# Side-chain substitutions in a minibinder against a peptide ABC transporter permease

The target was a peptide ABC transporter permease from Alicyclobacillaceae.

Target sequence: MRVEYWCKHCNHFVGSLDRPGWNEHDVELNCGLTSLTPVERNESVAYNREHGVVVVQTVCDYCQQALESHPELLVEGKLLQ

Starting minibinder: SREKLIELKKEYEESLKNFSKFLKDFIEKVEKGEIKDLSEEEKKQLILAFKKTEKLKKLDVTYVEKLLQ

Folding the sequences together gives this model.
């Protein structure tokens, strides 16, 4: 499978890991996905089994820095959703 | 409701705690040479990705804290 990381806050591509020999179980274990809560899983992980891809939400460096400096933006962005 | 936000905060805090332990354990295994099926570049990419995931989980906790204020 390929693991793709996309920023939750700006929706830009962050990075990927390409492991053709990994199945979903391997991805879950090796990428630390086994402990996700139902809320986190619903919001942050999407399997595209047809294409052998899992999309995982993360935060890019720019958004991390902006949101750490201005945490009020977390609430404003959520309210706009 | 406020009760649901308190529960969500607890869930996000536990998730952060568990993931931080996973990351610490992964870094230790890399340092001990116990991760044999990954290249040096893949190990580096995973550590960077996991550090960003940890940062996102911290922001999720901050988000719920702000909603509770």

All structures here were modeled, so please take every effect on binding as a prediction rather than a measurement.

## Near target Asp61 and Cys31

The first mutant carried Leu48Tyr, in the binder's second helix, where the leucine had no lasting contact with the target. Predicted affinity was higher, and this mutant became the template, the best design so far and the base for further substitutions. The tyrosine hydrogen-bonded to target Asp61, while binder Lys52 left target Val14 for Thr58, Val59 and Cys60. A long side chain ending in a hydroxyl probably suited a carboxylate that leucine could not engage.

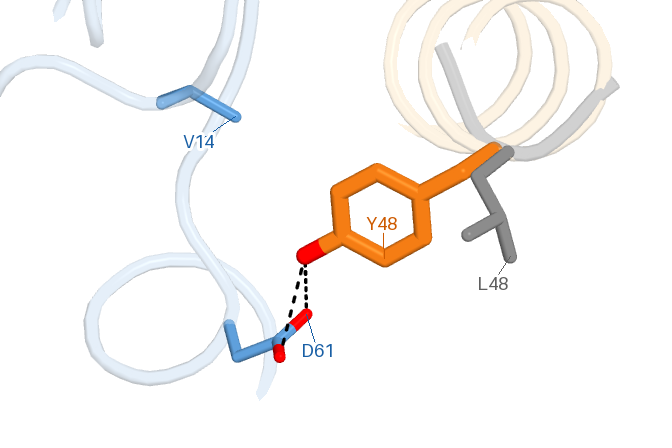
Leu48Tyr with target Val14 and Asp61, showing the old side chain in gray, the new one in orange and the target's residues in blue. Dashes in these pictures mark polar contacts in a single prediction; some don't hold up in repeat predictions, and the text doesn't count them.

Next came Phe50Asn, on the same helix, replacing a ring that rested against target Cys31. Predicted affinity was about the same, so the template stayed. The asparagine formed a hydrogen bond to the backbone of target Asn30, and binder Leu46 also reached that residue. These contacts may have made up for the lost ring.

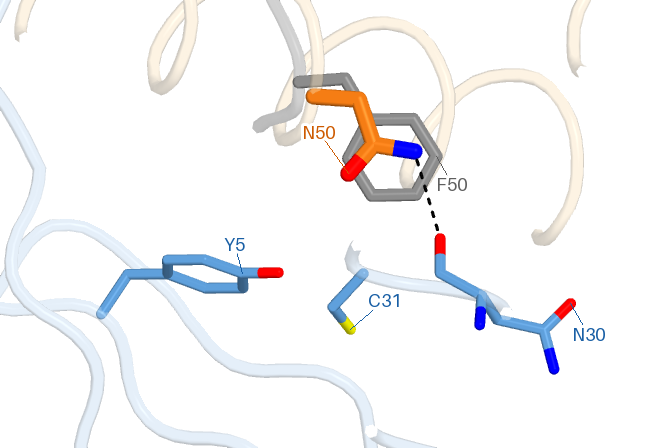
Phe50Asn beside target Tyr5, Asn30 and Cys31.

Tyr48His put a smaller polar ring in place of the tyrosine bonded to target Asp61. The result was lower predicted affinity, and tyrosine was retained. Histidine found no stable partner, and binder Lys52 slipped back toward target Val14. Histidine can donate a hydrogen bond too, so the likely problem was reach.

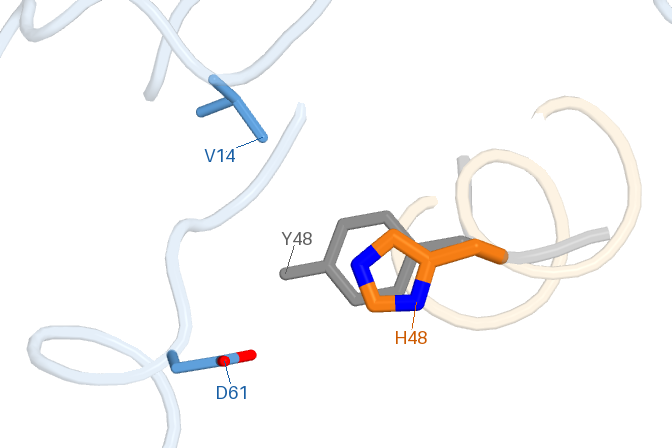
Tyr48His with target Val14 and Asp61.

Phe22Tyr/Leu46His changed both binder helices. In the first, Phe22 lay against target Asn30, Cys31 and Gly32; in the second, Leu46 touched target Leu17. Predicted affinity came out lower, and neither substitution was kept. Yet the tyrosine bonded to the target backbone at Asn30 and Gly32, and the histidine bonded to target Arg19 while touching Leu17 and Trp22. Perhaps stripping water from these polar groups cost more than the bonds repaid, though neither change was tested alone.

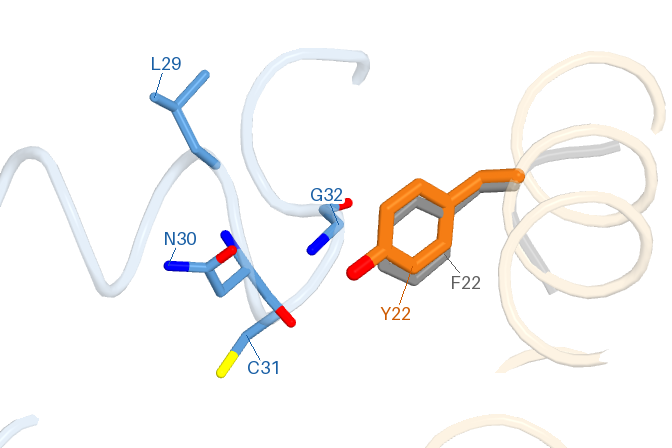
Phe22Tyr against target Leu29, Asn30, Cys31 and Gly32.

## Around target Glu40, Thr58 and Arg19

Lys57Arg/Leu59Ile made two conservative changes in the second helix. The lysine had formed a salt bridge with target Glu40, and the leucine had touched target Val59 and Leu67. Predicted affinity hardly moved, leaving the template in place. Arginine leaned on target Leu36 instead of keeping the bridge, while isoleucine held the leucine's partners and added target Gln64 and Leu74. Either the bridge mattered little or the added packing offset its loss.

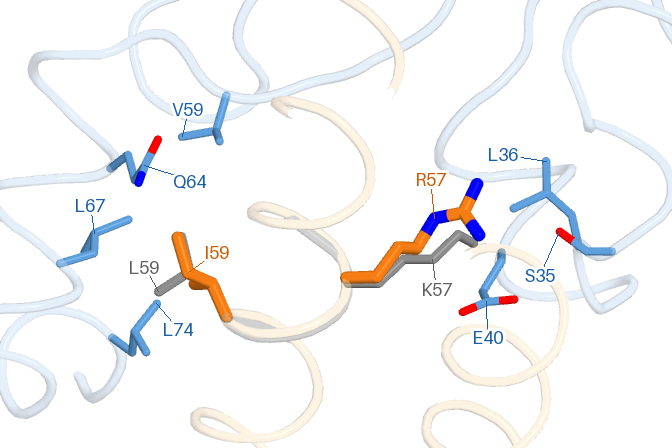
Lys57Arg/Leu59Ile among target Leu36, Glu40, Val59, Gln64, Leu67 and Leu74.

In Glu11Val/Leu56Ser, the first-helix glutamate had only grazed target Thr37 and Val39, whereas the second-helix leucine had pressed against target Lys8, Gln57, Thr58 and Val59. This pair had higher predicted affinity and became the template. Valine settled against target Thr37 and Glu40, serine still met Thr58 and Val59, and binder Tyr12 gained a hydrogen bond to target Glu43. Removing a negative charge near an acidic helix could have helped, as could easing a crowded spot; the pair did not separate these explanations.

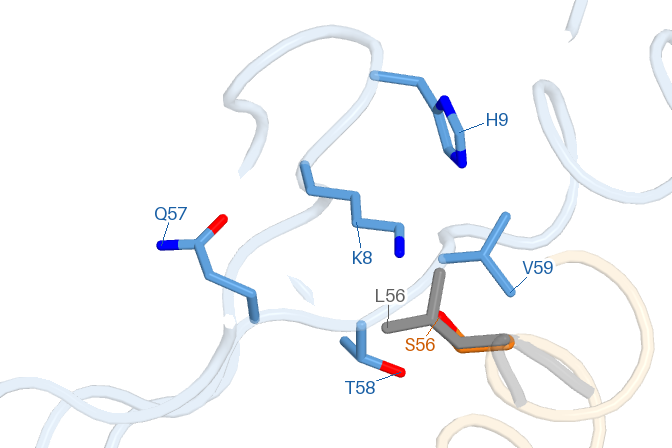
Leu56Ser with target Lys8, Gln57, Thr58 and Val59.

Asp37Glu/Phe50Leu altered a binder loop residue whose backbone bonded to target Arg19, along with the ring on target Cys31. With predicted affinity essentially unchanged, the template stood. Both contacts survived. A backbone bond need not depend on its side chain, and leucine apparently covered the cysteine well enough.

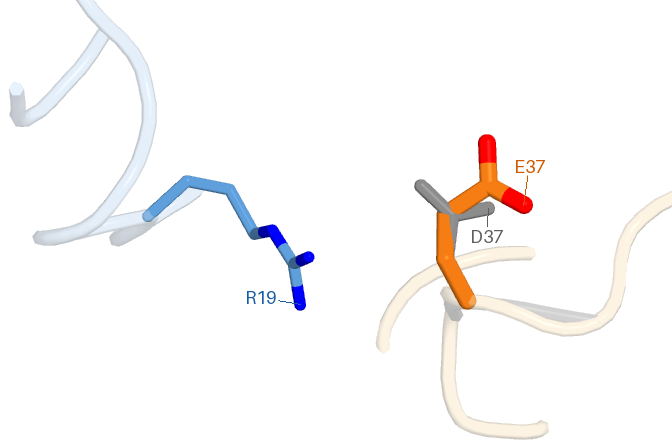
Asp37Glu next to target Arg19.

Phe50Asn/Lys55Ala again replaced the ring on target Cys31, and also shortened a second-helix lysine lying along target Gln64. Predicted affinity stayed level, and the pair was set aside. Asparagine once more bonded to the backbone of target Asn30, and alanine still touched Gln64. That suggested the lysine's charged tip contributed little.

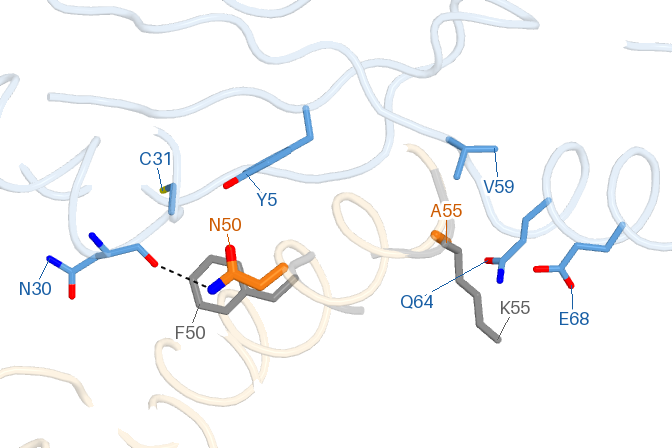
Phe50Asn/Lys55Ala with target Asn30, Cys31, Gln64 and Glu68.

Thr53Val/Lys66Leu made the second helix more hydrophobic. The threonine's backbone had bonded to target Thr58, and the lysine had rested on target Pro71 and Val75. There was no appreciable change in predicted affinity, and none in the template. Valine kept the backbone bond and added target Tyr5, while leucine took over the lysine's partners. Extra nonpolar surface seemed to offer little here.

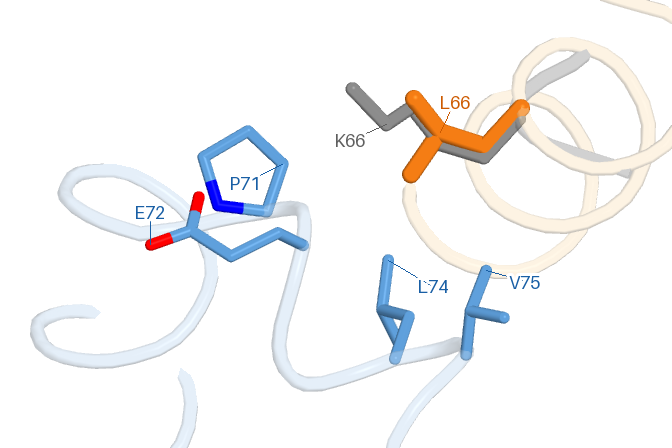
Lys66Leu near target Pro71, Glu72, Leu74 and Val75.

## The patch around target Leu74

Tyr63Met/Lys66Phe lay near the binder's C terminus, where the tyrosine covered target Leu74 and Val75 and the lysine met target Pro71 and Val75. Predicted affinity was comparable, so the template carried on. Methionine touched only Leu74, and phenylalanine lay against target Glu72 and Val75. This end of the interface appeared to accept quite different shapes.

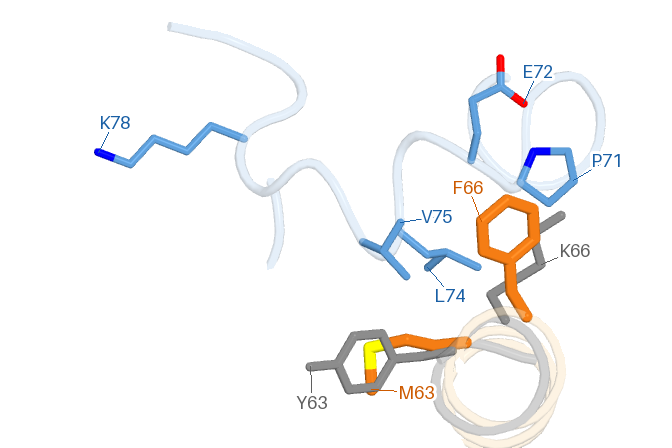
Tyr63Met/Lys66Phe with target Pro71, Glu72, Leu74 and Val75.

Thr53Ser/Thr62Leu replaced two second-helix threonines, the first bonded through its backbone to target Thr58 and the second touching target Leu74. The mutant roughly matched the template in predicted affinity and was not adopted. Each new residue kept its predecessor's contact. Serine, valine and threonine had now all supported the bond at binder position 53, as one would expect of a main-chain interaction.

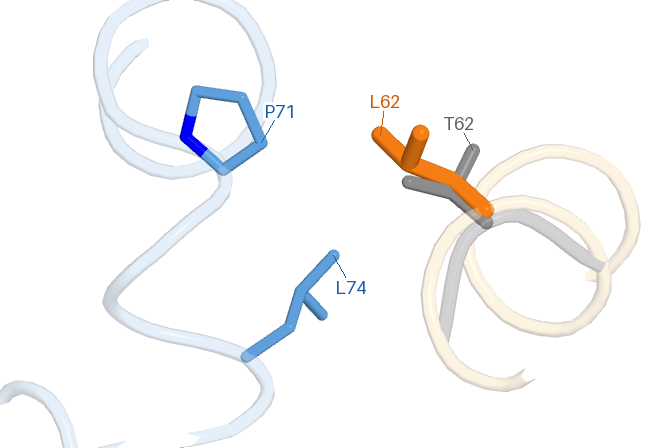
Thr62Leu beside target Pro71 and Leu74.

Phe19Ile/Tyr63Val removed two rings, one in the first helix over target Gly32 and the other on target Leu74 and Val75. Predicted affinity was lower, and the template kept both. Isoleucine merely brushed target Ser35 and Leu36, and valine held Leu74 alone. Because methionine at binder position 63 had also lost Val75 without evident cost, the Phe19 ring was the likelier loss: glycine leaves room for a flat ring to approach the backbone. The paired changes left that unproven.

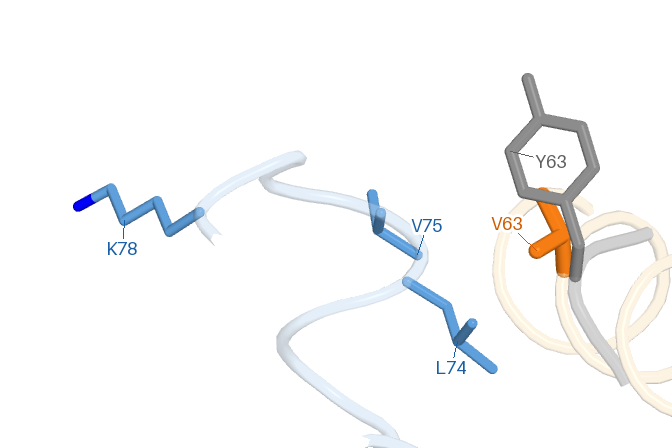
Tyr63Val with target Leu74, Val75 and Lys78.

Leu59Val, on its own, took one carbon from a binder side chain that now sat among target Val59, Leu67 and Leu74. Predicted affinity was far lower, so leucine stayed. The valine only skimmed target His9, Gln64 and Leu67, and binder Lys52 lost its contact with target Val59. Isoleucine, which branches at the same point as valine, had been tolerated in a pair, so the probable cause was too little length to fill this hydrophobic site.

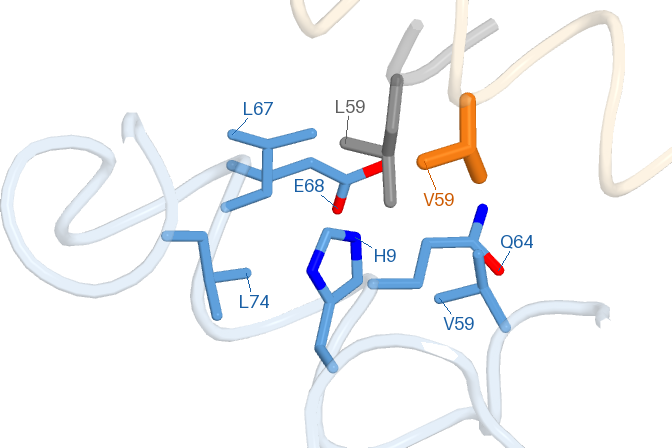
Leu59Val among target His9, Val59, Gln64, Leu67 and Leu74.

## The target's strands and flanking helices

Ala49Phe/Lys57Ile changed a small second-helix residue touching target Tyr5, together with the lysine bridged to target Glu40. Higher predicted affinity made this mutant the template. Phenylalanine spread across target Tyr5, Val14, Gly15 and Ser16, while isoleucine lay against Glu40 with no salt bridge. The ring plausibly covered strand surface that alanine had left open, although the isoleucine may have shared in the gain.

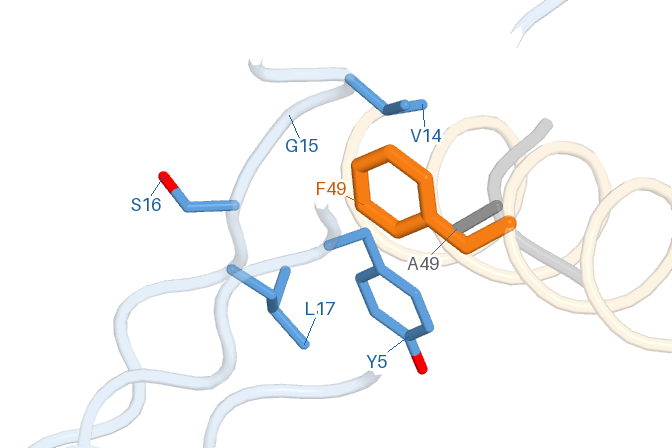
Ala49Phe against target Tyr5, Val14, Gly15 and Ser16.

Ser56Thr/Tyr63Met added a methyl group to the serine beside target Thr58 and Val59, and replaced the tyrosine on target Leu74 and Val75. Predicted affinity held steady, as did the template. Threonine hydrogen-bonded to target Thr58 and the backbone of Val59, and methionine kept just Leu74. Meanwhile, binder Lys52 and Thr53 lost their backbone bonds to target Thr58, so the new bonds may simply have replaced old ones.

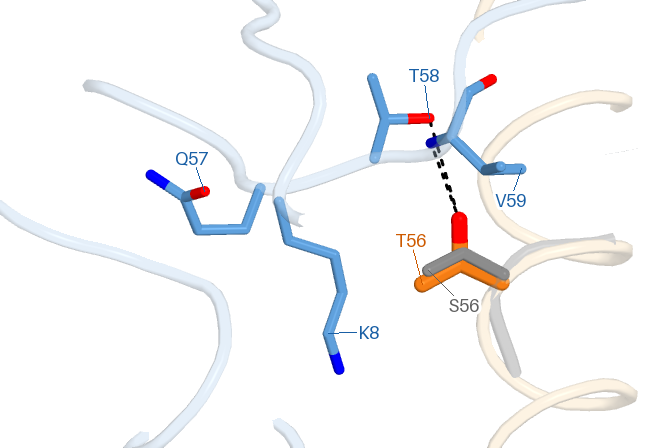
Ser56Thr with target Lys8, Gln57, Thr58 and Val59.

Lys55Ala/Tyr63Lys removed the lysine along target Gln64 and introduced another where tyrosine met target Leu74 and Val75. Predicted affinity was much as before, and neither substitution went forward. Alanine still reached Gln64, and the new lysine touched Leu74. Its hydrocarbon stem could presumably supply enough packing at this end of the helix.

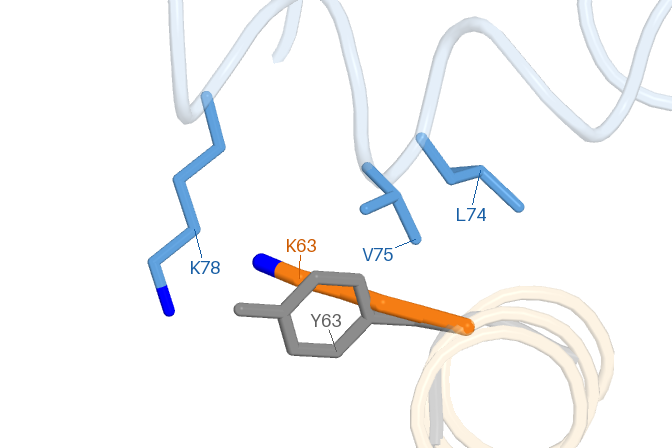
Tyr63Lys near target Leu74, Val75 and Lys78.

Phe49Tyr/Ile57Glu added a hydroxyl to the ring on target Tyr5, Val14, Gly15 and Ser16, and exchanged the isoleucine on target Glu40 for an acid. This mutant had much lower predicted affinity and was dropped. The binder shifted on the target: the glutamate had no lasting partner, the tyrosine met target Tyr5, Val14 and Thr58, and binder Val11 lost target Thr37 and Val39. Repulsion from target Glu40 was a reasonable explanation, but the hydroxyl might also have fitted poorly against the strands.

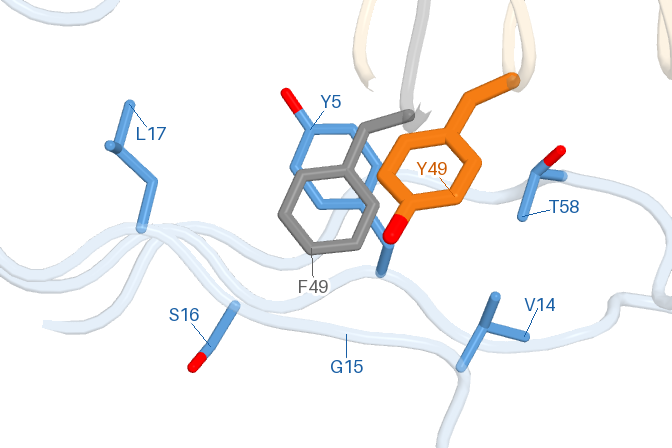
Phe49Tyr with target Tyr5, Val14, Gly15, Ser16 and Thr58.

Tyr48Phe/Leu59Lys removed the hydroxyl from the tyrosine bonded to target Asp61, and put a charge where leucine met target Val59, Leu67 and Leu74. Predicted affinity ended up far lower, and the template was unchanged. Phenylalanine made only glancing contact with target Val14 and Asp61; lysine kept Leu67 and Leu74 but lost Val59. Both the missing bond and the charge on a nonpolar patch probably hurt, since single mutants had shown each position to be sensitive.

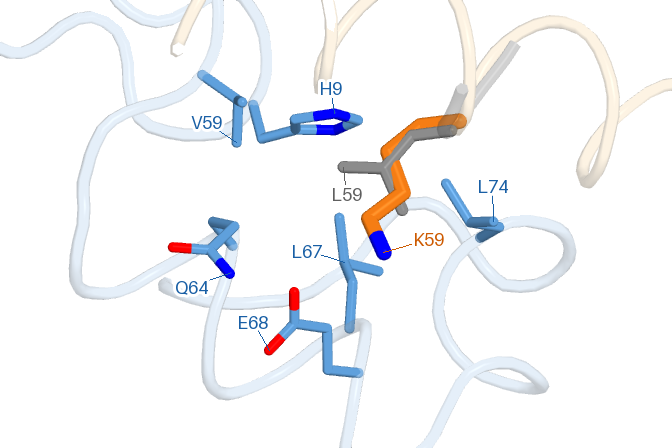
Leu59Lys among target Val59, Gln64, Leu67, Glu68 and Leu74.

Back in the first helix, Leu8Phe/Val11Ser replaced a leucine that scarcely reached target Val39 and the valine on target Thr37 and Val39. Predicted affinity was similar, so the template remained. The phenylalanine found no consistent contact, while serine hydrogen-bonded to Thr37 and still touched Val39. Binder position 11 seemed to accept a small uncharged residue, whether polar or not.

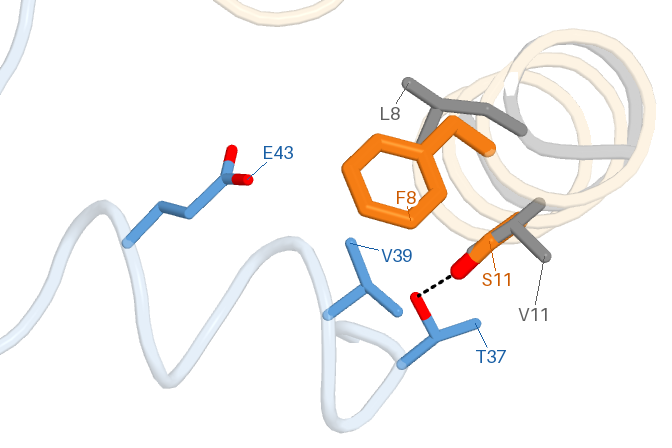
Leu8Phe/Val11Ser with target Thr37, Val39 and Glu43.

## The interface as a whole

The best design in the series was Glu11Val/Leu48Tyr/Ala49Phe/Leu56Ser/Lys57Ile. Its predicted affinity was far higher than that of the starting design, and its interface was modeled with confidence.

Final sequence: SREKLIELKKVYEESLKNFSKFLKDFIEKVEKGEIKDLSEEEKKQLIYFFKKTEKSIKLDVTYVEKLLQ

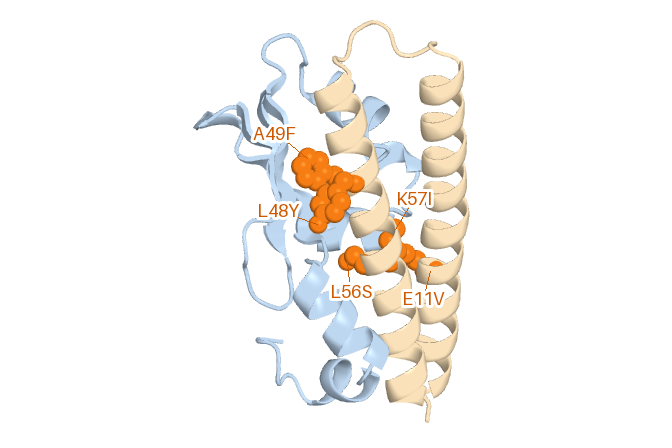
The final complex, with the target in pale blue, the binder in pale orange and the side chains that differ from the start as orange spheres.

So what did this target want from a binder? The predictions most clearly favored two binder residues, each supported by single substitutions. At position 48 they favored tyrosine, apparently long enough to offer a hydrogen bond to target Asp61. At position 59 they favored a leucine-sized hydrophobic side chain against target Val59, Leu67 and Leu74.

Paired substitutions gave less certain guidance. They favored phenylalanine at binder position 49, across the target's strands, together with isoleucine at 57, and small uncharged residues at 11 and 56. They also supported keeping binder Phe19 and Phe22 over target Gly32, and binder Leu46 on target Leu17. Binder positions 8, 37, 50, 53, 55, 62, 63 and 66 each accepted alternatives with little predicted effect.

The predictions argued against shortening binder position 48 or 59 and, more tentatively, against a charge at 59 or an acid at 57, beside target Glu40. Nor did they reward hydrogen bonds for their own sake: where nonpolar side chains already fitted, as at binder positions 22, 46 and 50, mutants with polar replacements made new bonds without any gain in predicted affinity.